# Redesigning a minibinder for a bacterial four helix bundle protein

The target was a bacterial four helix bundle protein.

Target sequence: MMDQAPGISRTLSRQLLRSGTSIGANVEEGQASQSRADFVAKYSIACKEARETHYWLRLLSASEIVPTEKLKDLLDEADQLVAILISIVKKCRANNRKGDTKLEA

Starting binder: PPSRAELLRAVRRRVAADDDDDLDDDELRFYGAMIIYAALQIVASVLGDDEKRDEIYRLAEAAYEAHQ

Every structure here was computed, and each outcome reflects a model's rating of the interface rather than a measurement.

## 1. D21A/L23F/D25E/I35L

In the binder's loop, Asp21 grazed target Lys91 and Leu23 rested against it. On helix 2, Asp25 had no steady partner, while Ile35 met target Ile84 and Leu85. The modelled interface deteriorated sharply. No reliable binding arrangement emerged, leaving the cause unclear.

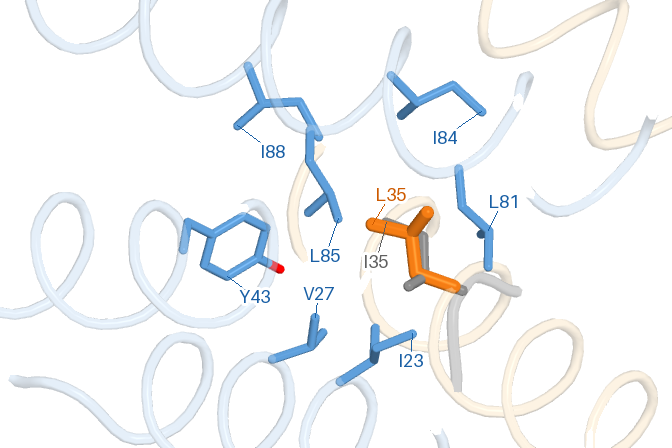
I35L near target Ile84 and Leu85, with the old side chain gray, the new one orange and target residues blue. Each close-up shows one of several predicted models, with close polar atoms joined by dashes; the text counts only contacts that most of the models share.

## 2. A5S/V15L

On binder helix 1, Ala5 lacked a steady contact, and Val15 touched target Ile84, Ser87 and Ile88. Predicted affinity was essentially unchanged. Ser5 hydrogen-bonded to target Glu77 and the longer Leu15 reached target Lys91, but the starting sequence remained the working design.

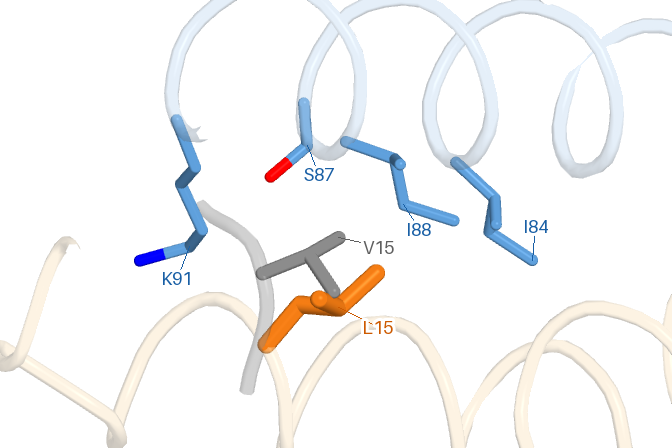
V15L beside target Ile84, Ile88 and Lys91.

## 3. R9N/V15N/A16F/H67N

Binder Val15 lay against target Ile84, Ser87 and Ile88, and Ala16 brushed that serine; Arg9 and helix 3's His67 had no steady partners. This variant was predicted to bind far more weakly. Its placement was uncertain, though a polar asparagine may suit those isoleucines poorly.

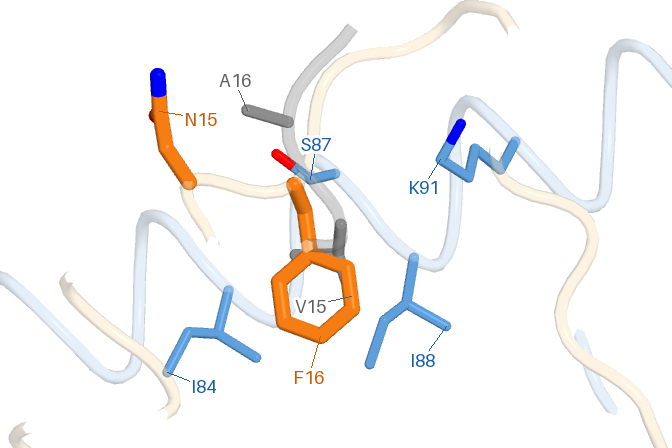
V15N/A16F overlaid on the earlier pose, near target Ile84, Ser87 and Ile88.

## 4. L40S/V43W/S45M/H67Y

Along binder helix 2, Leu40 grazed target Thr21, Val43 met target Leu17 and Gly20, and Ser45 met target Leu74; His67 was unengaged. The substitutions were computed to be strongly unfavorable. No dependable complex formed, perhaps because tryptophan was too bulky for the close approach to target Gly20.

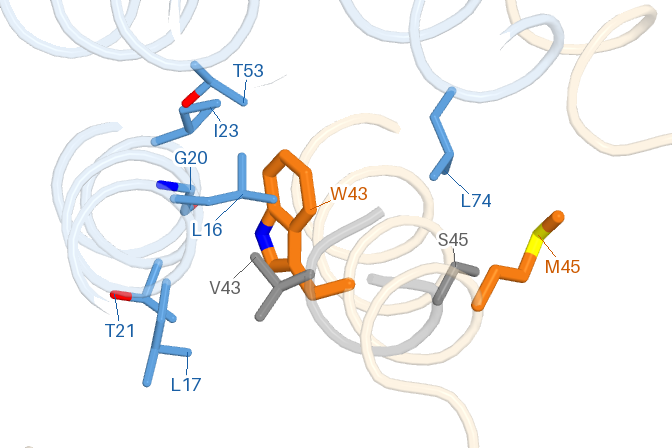
V43W/S45M near target Leu17, Gly20 and Leu74.

## 5. R12Y/R14F/D18E/L23R

Binder Arg12, on helix 1, hydrogen-bonded to target Gln80 and lay along Ala83 and Ile84. Binder Leu23 touched target Lys91, while Arg14 and Asp18 lacked steady contacts. A large reduction in affinity was expected. The pose was unreliable, but the new Arg23 might have repelled target Lys91.

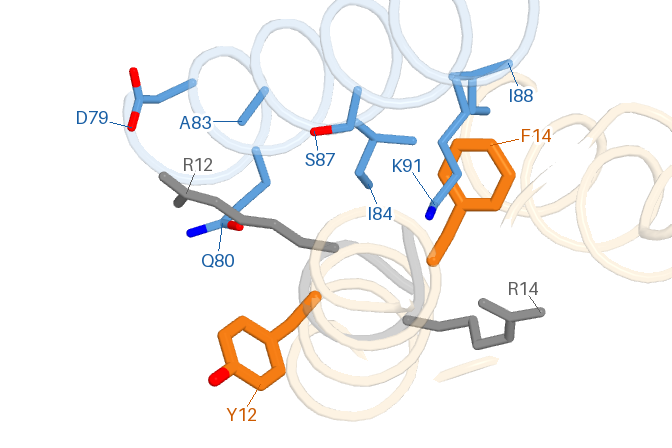
R12Y/R14F overlaid on the earlier pose, near target Gln80, Ala83 and Ile84.

## 6. R4Y/R29H/I36S/V43T

Binder Arg4, on helix 1, formed a salt bridge with target Glu77. On helix 2, Arg29 shared a backbone hydrogen bond with target Gln31, Ile36 covered target Gly24 and Val27, and Val43 met target Leu17 and Gly20. The modelled interface held roughly level, and the variant was set aside.

Tyr4 and Thr43 kept some packing, while His29 and Ser36 made only glancing contact. Gains elsewhere, including a salt bridge from binder Arg9 to target Asp76, may have compensated.

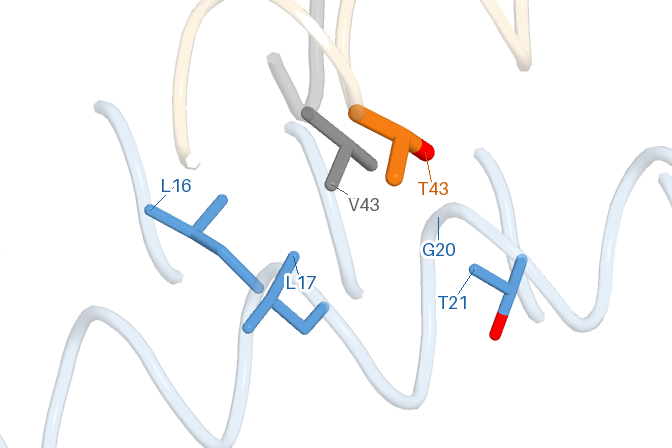
V43T beside target Leu17 and Gly20.

## 7. D18E/D21H/I42D/V43I

In the binder's loop, Asp18 was unengaged and Asp21 skimmed target Lys91. On helix 2, Ile42 met target Glu77, and Val43 met target Leu17 and Gly20. Much weaker binding was predicted, with no trustworthy placement. An aspartate facing target Glu77 plausibly replaced packing with charge repulsion.

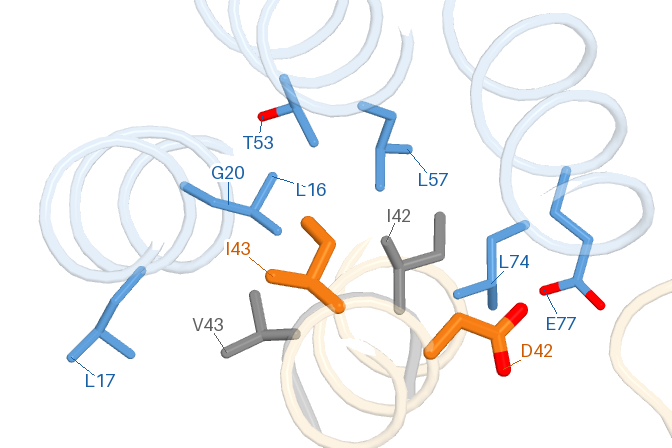
I42D/V43I overlaid on the earlier pose, near target Leu17, Leu74 and Glu77.

## 8. I42N/H67K

Of these binder residues, only Ile42 had a steady partner, target Glu77. The pair was computed to be highly unfavorable, leaving the pose unresolved. Since asparagine is neutral, losing hydrophobic bulk at position 42 may be costly even without repulsion, although H67K could have contributed.

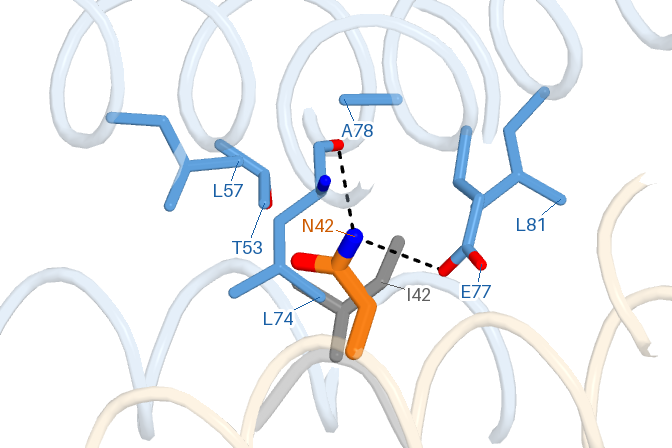
I42N among target Leu74, Glu77, Ala78 and Leu81.

## 9. A5S/V15L/R29E/I36R

Binder Ala5 was unengaged, and Val15 sat against target Ile84, Ser87 and Ile88. On helix 2, Arg29 had its backbone hydrogen bond with target Gln31, and Ile36 covered target Gly24 and Val27. The modelled interface improved greatly, and this variant became the working design.

Binder Arg36 preserved the old packing and added a salt bridge to target Glu28, as arginine's long stem and charged tip allow. Ser5 hydrogen-bonded to target Asp76, which also paired with binder Arg9. Leu15 extended to target Lys91, while Glu29 only brushed target Gln31. Because A5S/V15L alone had been neutral, the gain apparently required R29E, I36R or both, with the Glu28 bridge a plausible reason.

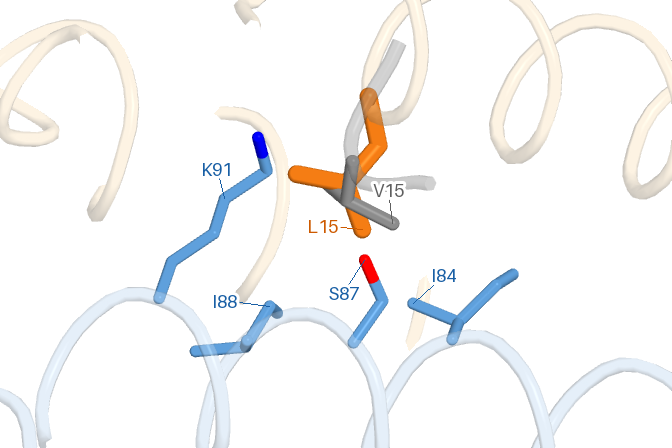
V15L against target Ile84, Ser87, Ile88 and Lys91.

## 10. L15Y/D18Q/G32I/V43Y

Binder Leu15 spanned target Ile84, Ser87, Ile88 and Lys91, and binder Asp18 shared a backbone hydrogen bond with that lysine. On helix 2, Gly32 skimmed target Val27 and Tyr43, and Val43 met target Gly20 and Thr21. Predicted affinity fell steeply. No credible pose remained, possibly because the larger side chains crowded the interface.

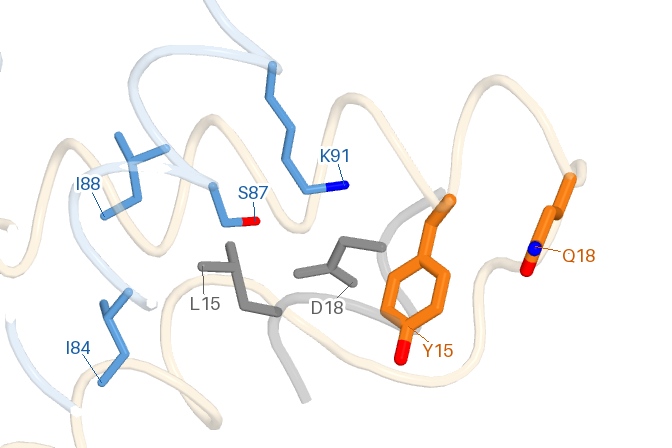
L15Y/D18Q overlaid on the earlier pose, near target Ile88 and Lys91.

## 11. L15Y/D21E

Binder Leu15 covered the target patch from Ile84 to Lys91, while loop residue Asp21 grazed target Asn95. The modelled interface deteriorated markedly. Tyr15 hydrogen-bonded to the backbone of target Ser87 but lost Ile84, suggesting that its ring fitted this patch less well than leucine.

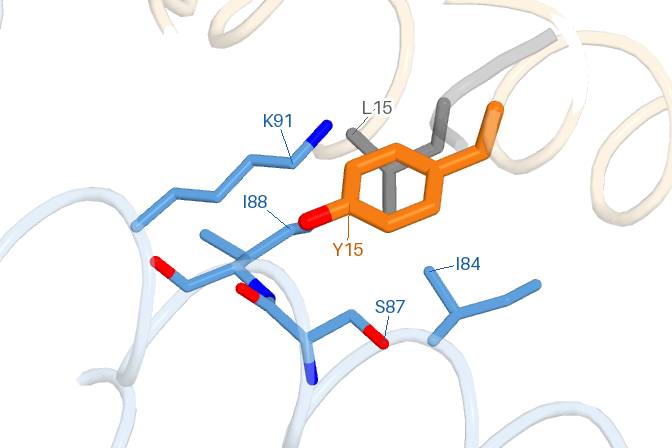
L15Y beside target Ile84, Ser87 and Ile88.

## 12. R4K/A38R/I42R/V46F

Binder Arg4 paired with target Glu77. On helix 2, Ala38 touched target Leu81; Ile42 met target Leu74, Glu77 and Ala78; and Val46 met target Ser13, Leu16 and Leu17. These substitutions were expected to reduce affinity greatly. The binder could not be placed reliably, perhaps because two long, charged arginines faced a largely nonpolar surface.

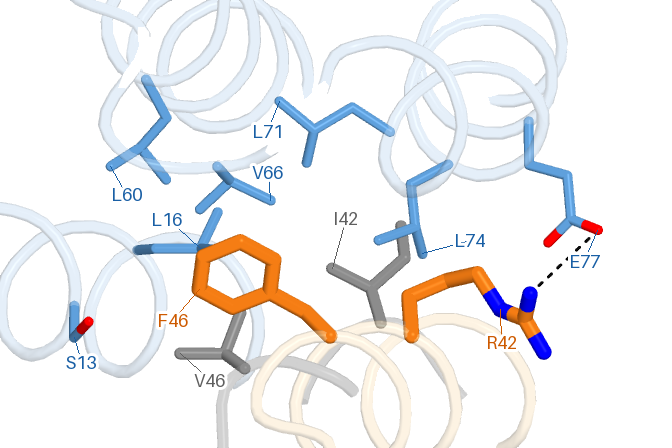
I42R/V46F near target Leu16, Leu74 and Glu77.

## 13. R9S/D19S/R36K/A38G

Binder Arg9 and Arg36 formed salt bridges with target Asp76 and Glu28, respectively. Loop residue Asp19 had a backbone hydrogen bond with target Lys91, and Ala38 touched target Leu81. The computed effect was strongly unfavorable.

Lys36 and Ser19 kept those polar links, but Ser9 traded its bridge for a hydrogen bond to target Gln80, and Gly38 scarcely reached target Leu81. Those losses, or glycine's tendency to destabilize helices, could be responsible.

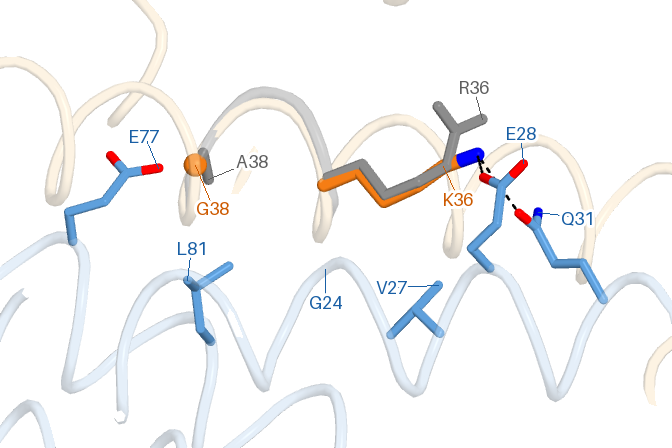
R36K/A38G near target Glu28, Gln31 and Leu81.

## 14. S5Y/L28Q

Binder Ser5 hydrogen-bonded to target Asp76, and Leu28, on helix 2, leaned on target Phe39. The variant was predicted to bind much more weakly. Tyr5 lost the hydrogen bond. Gln28 retained the phenylalanine contact and added a backbone hydrogen bond with target Gln31, but its polar amide may have suited the ring poorly.

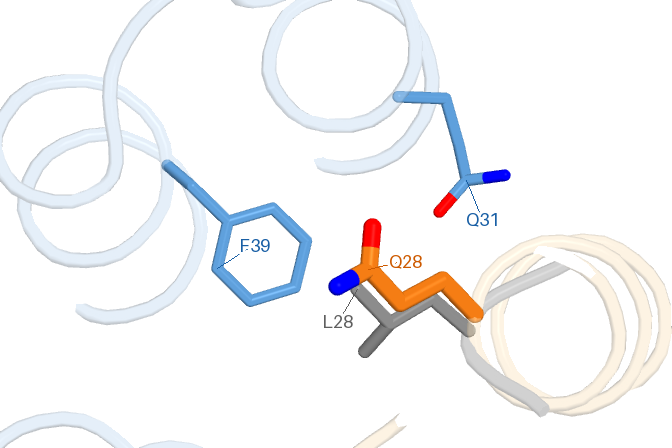
L28Q beside target Gln31 and Phe39.

## 15. L15G/D21A/A38V/G48L

Binder Leu15 covered the patch around target Ile88, and Ala38 met target Leu81. Loop residues Asp21 and Gly48 grazed target Asn95 and Met1, respectively. The modelled interface deteriorated severely. Val38 still touched target Leu81, but Gly15 offered only a backbone hydrogen bond with target Lys91, making lost packing a likely contributor.

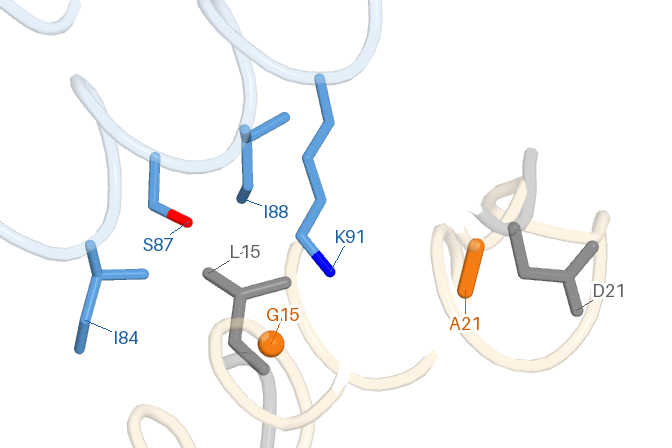
L15G/D21A near target Ile84, Ile88 and Lys91.

## 16. L8V/V11I/L15K/E29R

On binder helix 1, Leu8 met target Glu77 and Gln80, while Val11 and Leu15 shared target Ile84. Binder Glu29 brushed target Gln31. Expected affinity dropped sharply, and no clear pose emerged. Lys15 may have brought an unwelcome positive charge near the target's isoleucines and Lys91.

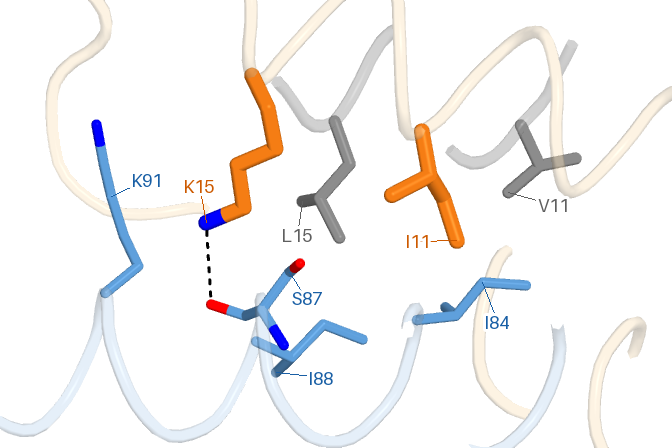
V11I/L15K near target Ile84, Ile88 and Lys91.

## 17. S5E/D20A/L23F/I35L

Binder Ser5 bonded to target Asp76, Asp20 grazed target Asn95, and Leu23 met target Ile88 and Lys91. Binder Ile35 nestled among target Val27, Leu81, Ile84 and Leu85. The combination was computed to be very unfavorable.

Glu5 sat close to target Asp73 and Asp76, suggesting repulsion. Phe23 gained target Cys92, and Leu35 exchanged target Leu81 for Tyr43. L23F/I35L also appeared in the first variant, so that pair may share the blame.

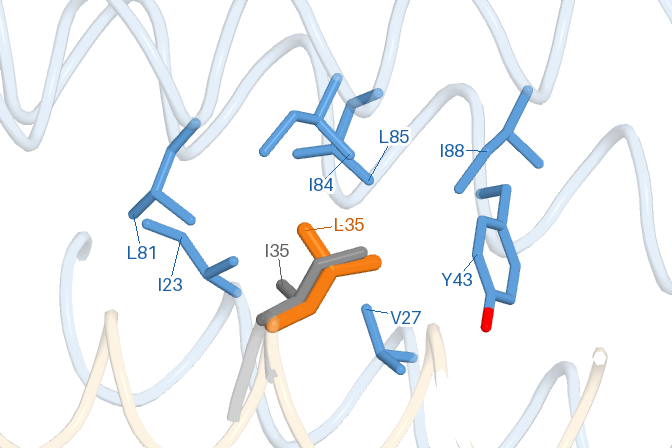
I35L among target Val27, Tyr43, Leu81 and Leu85.

## 18. R4M/D18L

Binder Arg4, on helix 1, lay against target Glu77 and formed a salt bridge with it. Loop residue Asp18 had a backbone hydrogen bond with target Lys91. The variant was predicted to bind more tightly and became the working design.

Met4 kept the packing without the bridge, and Leu18 kept the backbone bond. Binder Asp20 gained a salt bridge to target Lys91, and binder Leu8 reached target Ile84. Removing a charge from the acidic loop may have helped it settle, though neither substitution was tested alone.

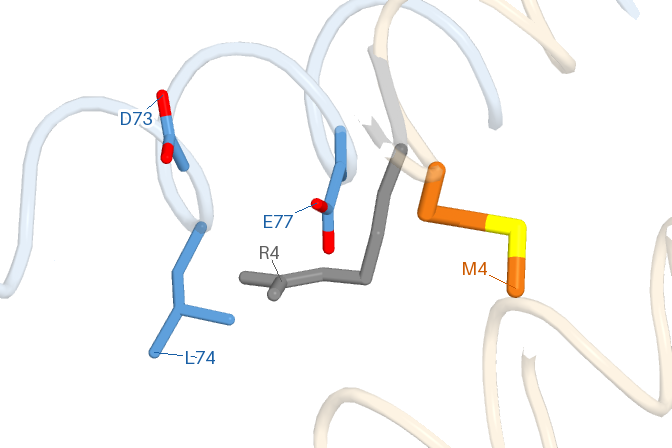
R4M beside target Asp73, Leu74 and Glu77.

## What this target wants from a binder

The best design carried R4M/A5S/V15L/D18L/R29E/I36R. Its interface was modelled with confidence, and it was predicted to bind far more tightly than the starting binder.

Final sequence: PPSMSELLRAVRRRLAALDDDDLDDDELEFYGAMIRYAALQIVASVLGDDEKRDEIYRLAEAAYEAHQ

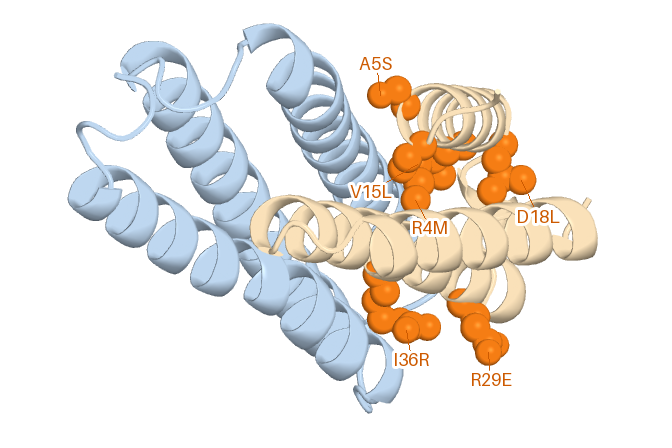
The final complex, with the target pale blue, the binder pale orange and side chains that differ from the start as orange spheres.

The predictions favored a nonpolar center built from modest aliphatic side chains. Binder Leu8, Val11, Leu15 and Ile35 gathered around target Ile84, and binder Leu28 covered target Phe39. Binder Ala38 and Ile42 met target Leu81 and Ala78, while binder Val43 and Val46 followed the target helix from Ser13 to Thr21.

Around that center, they favored complementary polar groups: serine at binder position 5 and arginine at 9 for target Asp76, arginine at 36 for target Glu28, and aspartate at 20 for target Lys91. The salt bridge at binder position 4 appeared dispensable.

They disfavored variants with glycine, tyrosine or polar residues at binder position 15, polar or charged residues at 42, large aromatics at 43, and glutamate or tyrosine at 5. Because substitutions always came in groups, each of these preferences remains an inference.